A helical minibinder against an Abyssicoccus albus Activator of Hsp90 ATPase-like protein

The starting design was an 80-residue minibinder that laid its fourth helix across the strands of the target, the Activator of Hsp90 ATPase-like protein from Abyssicoccus albus. All structures and binding outcomes here were computed with a model, not measured.

Target: MTYEYPEIFEMDKKYYVVFKKTFDASPSKVFECITKQTSQWNEMIHFDQVKDGSNFTLQLDETNSSSLTLPILSVSNDELLKLEWPKGYVQFDLHSQSPISTMCSLTQVSETLSNRLIHDITNWHVALINIEQMLLDANHQYDNDDYKPLYDYYVKEMNAL

Starting design: DEFDEAVFRTLPPEAQRLLRRLRREAREAARRDPREHREIRRAIRSILARAAGERLTDPEGPYLMYRALKRYGLRDLLRQ

Predicted structure:
């Protein structure tokens, strides 16, 4: 399996994880997948209204017994979604390459290097794989088969920082 | 066109050399690769804004700075 790995770096005492991925779809289709079909790429994030000043829900475990309500920090439809995240933020940037092609930059910024961050990076990588499949197949269902090999990779990657 | 000379003069010599190289690359890319041209200009702006102590307003500014510095072996400037 060949994966598209992020750039991971430290700047001004923060950790940056930056994924770049091109999708064969318009920015509006990509944005719709991110904000309206969220369960197909992540089981813990739940949106109601996606706009400035709204909140989203982040489940902290599979049983729904612990969750956070966090602000949506910035929205520009079909271009930008910025979410508050524990110890930092997460940001989608969408750039049209053509009417049927979008370059997506997905950034997580964290004030700390922790096991939580390793799980987050792994989950974002799995999310991007699923978003690509959603755009290719209308019947796609969330698939996390890639989680374990990616997690094992990121444990080694983050320990080498 | 967004080059702040006063801030530039405050930078370490290696950062000044990097910015001169980036400006040349931006000029060379201007007609040939408009996206590369814009990304290089954004990197220059972000480097200067950080040096001036200003908050970065470009959502991708940190990445563009990282990429520019990594290309020339100057990544350690991000950790200062």
């Amino acid at each position: 399996m060949t994966y598209e790995y992020p750039e991971i770096f430290e700047m001004d005492k923060k950790y940056y994880v930056v994924f770049k991925k091109t999708f064969d779809a318009s920015p509006s289709k990509v944005f719709e997948c991110i904000t309206k079909q969220t369960s197909q790429w992540n089981e813990m994030i739940h949106f109601d209204q996606v706009k400035d000043g709204s909140n989203f829900t982040l489940q902290l475990d599979e049983t729904n017994s612990s969750s956070l309500t966090l602000p949506i920090l910035s929205v520009s439809n079909d271009e930008l979604l910025k979410l508050e995240w524990p110890k930092g933020y997460v940001q989608f940037d969408l750039h049209s390459q053509s009417p049927i092609s979008t370059m997506c930059s997905l950034t997580q910024v964290s004030e700390t290097l922790s096991n939580r961050l390793i799980h987050d990076i792994t989950n974002w990588h799995v999310a991007l794989i699923n978003i690509e499949q959603m755009l290719l197949d209308a019947n796609h269902q969330y698939d996390n088969d890639d989680y374990k090999p990616l997690y094992d990779y990121y444990v080694k990657e983050m320990n080498a920082l | 066109d967004e080059f702040d000379e006063a801030v530039f003069r405050t930078l370490p010599p290696e950062a000044q050399r990097l910015l001169r190289r980036l400006r040349r690359e931006a000029r060379e890319a201007a007609r040939r690769d408009p996206r590369e041209h814009r990304e290089i200009r954004r990197a220059i702006r972000s480097i200067l804004a950080r040096a001036a102590g200003e908050r970065l307003t470009d959502p991708e500014g940190p990445y563009l700075m990282y990429r520019a510095l990594k290309r020339y072996g100057l990544r350690d400037l991000l950790r200062q």

Binder P62, Y63, M65 and Y66 covered a largely nonpolar patch around target F9, M11, Y16 and V18. At its edges, binder E60 paired with target K20, K70 with target E7, and R50 with target D12. Binder L78, in a loop, lay against target M11 and made a backbone hydrogen bond with target D12.

The first trial combined R50I and Y66Q, and predicted binding was greatly reduced. The model could no longer place the binder confidently. Isoleucine could not replace R50's salt bridge to target D12, and glutamine lacked the ring that Y66 laid on target E7 and F9; either loss could have been responsible.

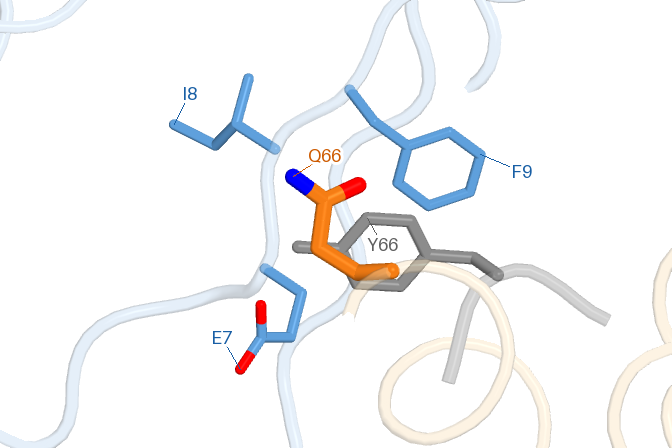
Y66Q beside target E7, I8 and F9, with the old side chain gray, the new one orange and target residues blue. These views use one predicted model apiece and draw its polar contacts as dashes; the discussion ignores those that don't recur across predictions.

With Y63L, the modelled interaction got weaker, and no reliable pose emerged. The tyrosine had spanned target E7, V18 and K20. Leucine is hydrophobic but shorter, so the site probably needed the ring's reach or its hydroxyl.

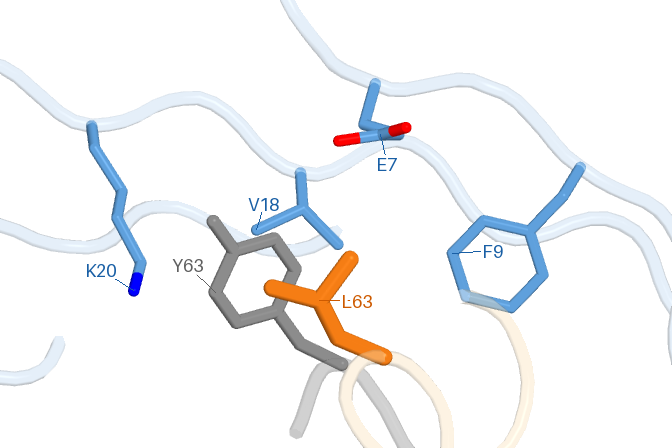
Y63L with target E7, F9, V18 and K20.

Pairing R50H with E60Q left predicted binding essentially unchanged. Hydrogen bonds replaced the salt bridges to target D12 and K20. Glutamine lost contact with target H95 but also removed a negative charge near target D93, so the effects may have cancelled. The starting design was kept.

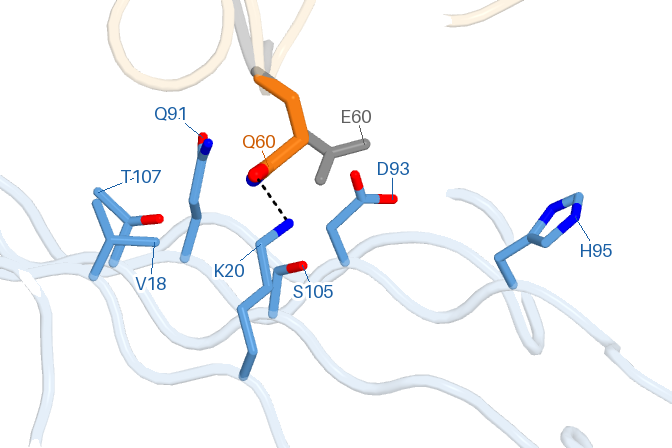
E60Q among target V18, K20, Q91, D93, H95, S105 and T107.

Next came P62A, and the modelled interface improved. In helix 4, proline had touched target M11 and Y16, whereas alanine touched only Y16. Binder P59 traded a backbone hydrogen bond for packing on target Y89 and Q91, and binder T57's backbone reached target K82. The smaller residue may have let the helix settle better. This became the best design so far.

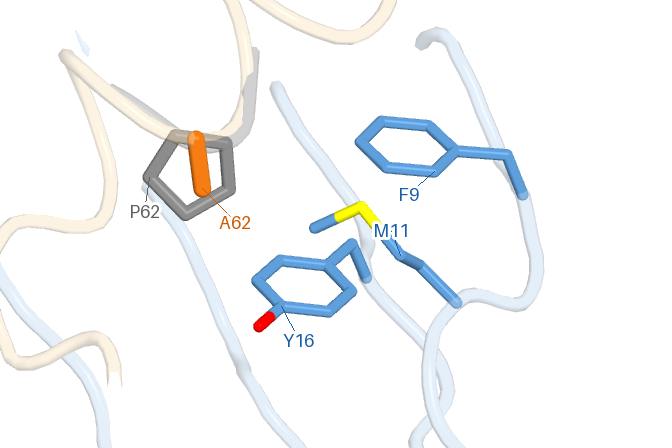
P62A near target F9, M11 and Y16.

On that background, P59S raised predicted affinity and was carried forward. Serine still touched target T107 but hydrogen-bonded to target Y89 and Q91, where proline had packed. The pose also shifted: binder R50 released target D12, while E14 and R17 in helix 2 formed salt bridges with target K14 and D12. The gain may have owed as much to this repositioning as to the hydroxyl.

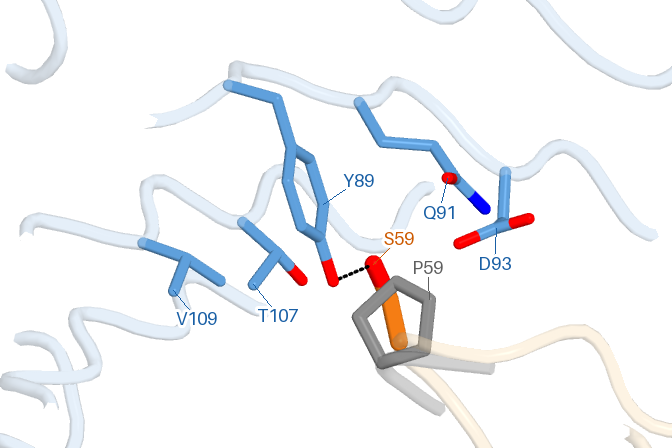
P59S with target Y89, Q91, D93, T107 and V109.

R21Y and R79W together were computed to be strongly unfavorable, leaving the binder's placement uncertain. R21 had paired with target D12, and R79 with target E10 while bonding to target K13 through its backbone. Removing two positive charges from this acidic stretch was a plausible cause.

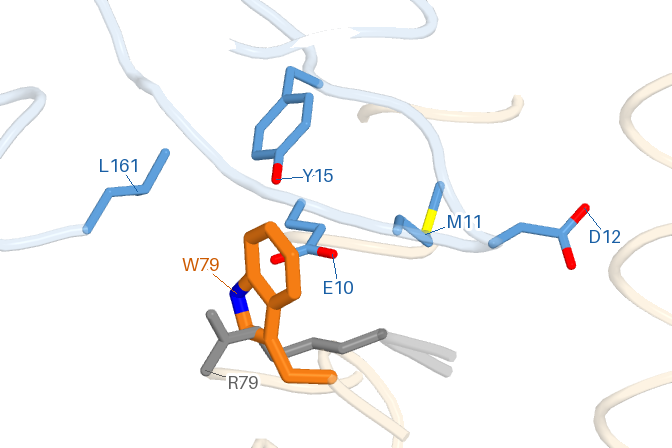
R79W laid onto the earlier pose, with target E10, M11, D12, Y15 and L161.

When R67W was combined with L78F, predicted affinity fell steeply and no convincing pose remained. Tryptophan gave up R67's salt bridge to target E7, and phenylalanine may have crowded the spot where L78 met target M11. The two effects could not be separated.

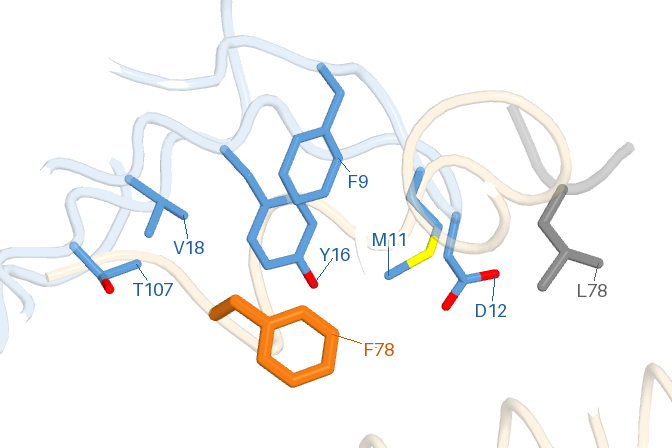
L78F laid onto the earlier pose, with target F9, M11, D12, Y16, V18 and T107.

L78A, tried alone, reduced predicted binding. Alanine kept both the contact with target M11 and the backbone bond to target D12, but binder R79 lost its salt bridge to target E10, and S59 its hydrogen bond to target Y89. Leucine's bulk probably helped hold the loop in position.

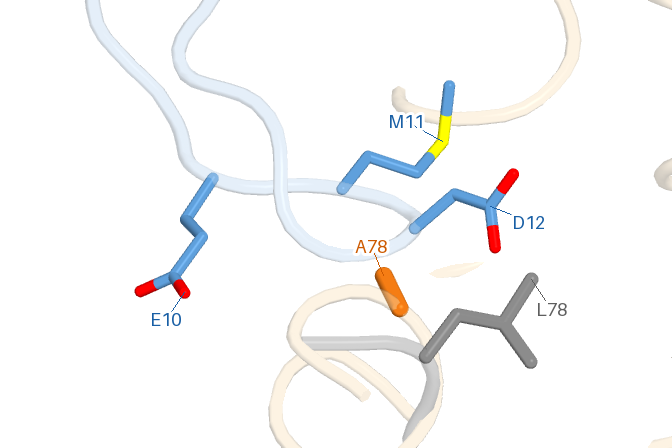
L78A beside target E10, M11 and D12.

With L78V, the modelled interface deteriorated sharply. Valine still touched target M11, but the backbone bond to target D12 disappeared, as did packing of binder R79 on target E10 and of Y63 on target F9. Since even alanine had preserved that bond, size alone was no explanation; branching next to the backbone may have distorted the loop.

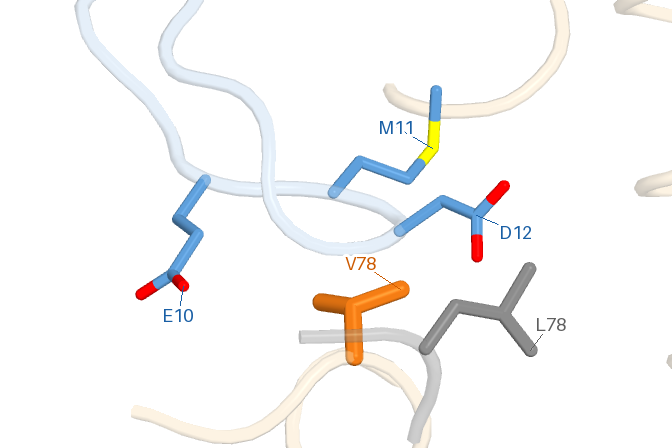
L78V beside target E10, M11 and D12.

The trial of L69F with R79I gave a weaker modelled interaction. L69 had only grazed target M11, and phenylalanine found no lasting contact. Isoleucine still lay on target E10 but lacked arginine's salt bridge and its backbone bond to target K13. That seemed the likelier cost, though neither swap was tested alone.

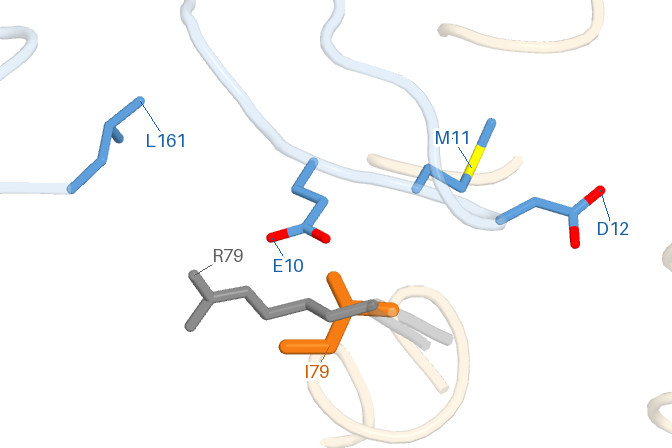
R79I with target E10, M11, D12 and L161.

R17Y came with M65V, and predicted binding improved. Tyrosine packed on target D12, giving up a salt bridge but also removing a positive charge near target K14. Valine largely withdrew from target M11, which binder L18 now reached, and binder E14 gained a hydrogen bond to target Y89. Helix 2 may have fitted more closely through either swap, and both joined the best design so far.

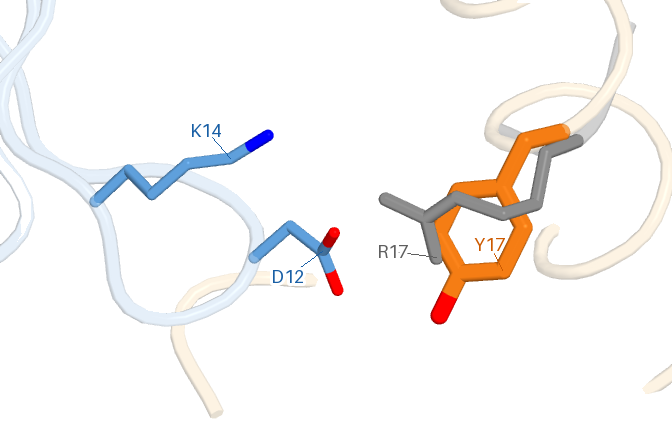
R17Y next to target D12 and K14.

For E60G with Y63H, predicted affinity dropped heavily, and the model found no dependable pose. Glycine removed E60's contacts with target D93 and H95 and may have loosened the helix. The smaller, more polar histidine was probably a poor substitute for a tyrosine that covered target F9, V18 and K20 and hydrogen-bonded to target E7.

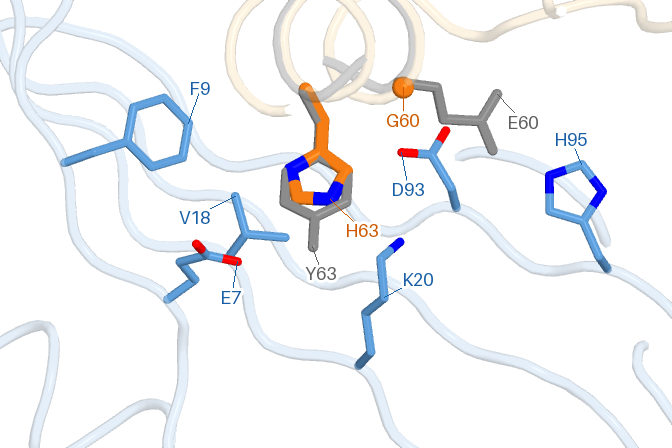
Y63H and E60G laid onto the earlier pose, with target E7, F9, V18, K20, D93 and H95.

L48F and R75P were computed to be favorable as a pair, and both were kept. Position 48, in helix 3, made no stable target contact before or after, and the new loop proline merely brushed target E10. The contacts did not explain the gain, though firmer internal packing or a stiffer loop might have.

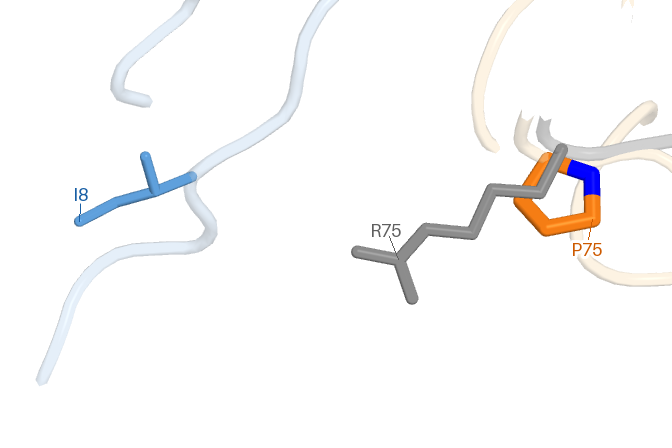
R75P with target I8.

S59P then restored the original proline, and the modelled interaction got stronger, so it was adopted. Serine's hydrogen bonds, by now to target Q91 and D93, gave way to packing on target Y89 and Q91, with the T107 contact retained. Since the opposite swap had helped earlier, the preference here apparently depended on the surrounding residues and pose.

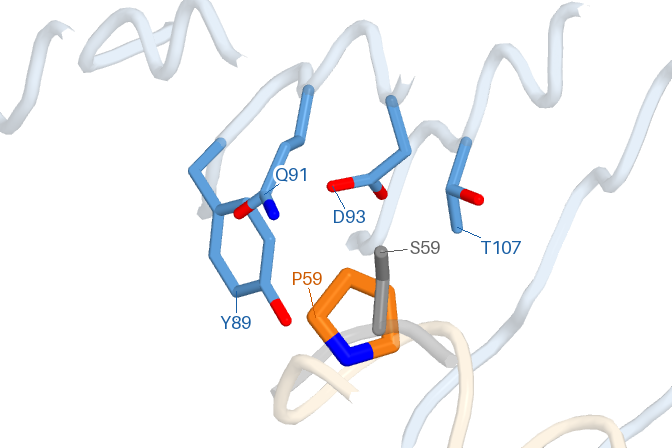
S59P among target Y89, Q91, D93 and T107.

After R67K, predicted binding was much reduced. Lysine kept the salt bridge to target E7, yet the pose moved: binder Y17 and L18 lost target D12 and M11, while binder R50 regained both. Arginine's longer, broader head may have fixed an orientation that charge alone could not.

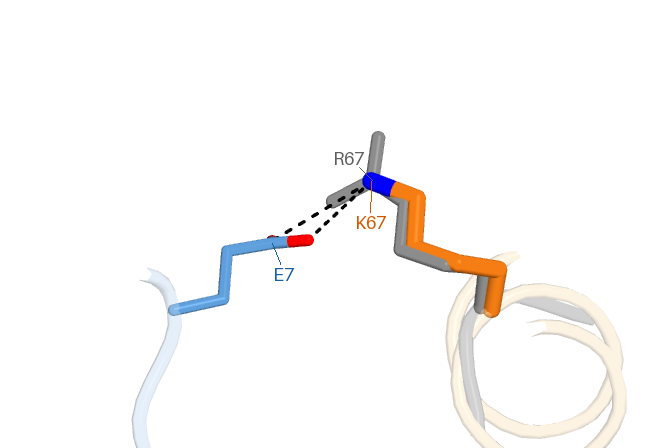
R67K with target E7.

Combining K70P with Q80V made the modelled interface deteriorate badly, and the pose became uncertain. Proline removed K70's salt bridge to target E7 and probably disrupted helix 4. Q80 had only skimmed target D12 and K13, making its swap the less likely cause.

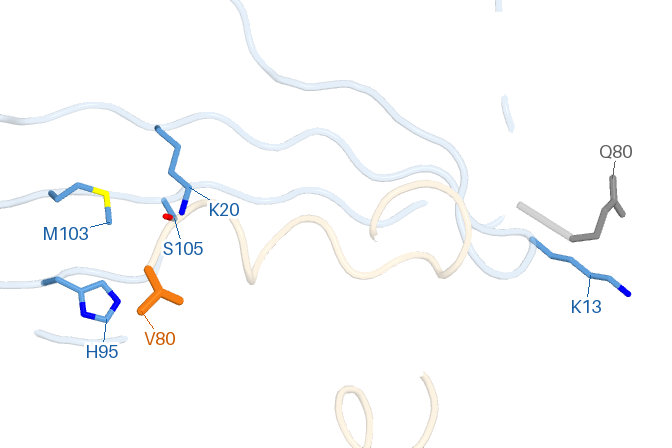
Q80V laid onto the earlier pose, with target K13, K20, H95, M103 and S105.

The best design overall was the one produced by S59P, carrying R17Y, L48F, P62A, M65V and R75P relative to the start. Its predicted binding was greatly improved, and its interface was modelled with confidence.

Final design: DEFDEAVFRTLPPEAQYLLRRLRREAREAARRDPREHREIRRAIRSIFARAAGERLTDPEGAYLVYRALKRYGLPDLLRQ

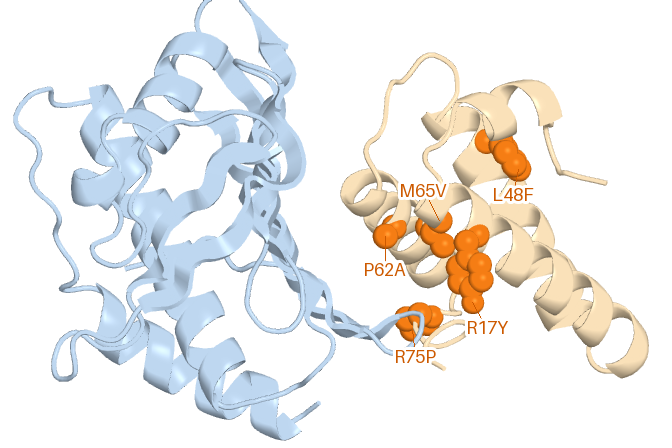
The whole final complex, with the target pale blue, the binder pale orange and side chains that differ from the start as orange spheres.

Against this target, the predictions favored aromatic cover for the strands: tyrosines at binder 63 and 66 over target E7, F9, M11, V18 and K20, with a small alanine at 62 against target Y16. They favored leucine at 78 on target M11, in a loop whose backbone bonded to target D12 and K13. Positive side chains met the acidic rim, with binder R67 and K70 at target E7, R79 at target E10, and R21 alongside Y17 at target D12, although most of these were tested only in paired swaps. Position 59, facing target Y89, Q91 and T107, suited proline or serine depending on context. The predictions argued against leucine at 63, alanine or valine at 78 and even lysine at 67 and, less conclusively, against stripping the rim's positive charges or putting glycine at 60 or proline at 70.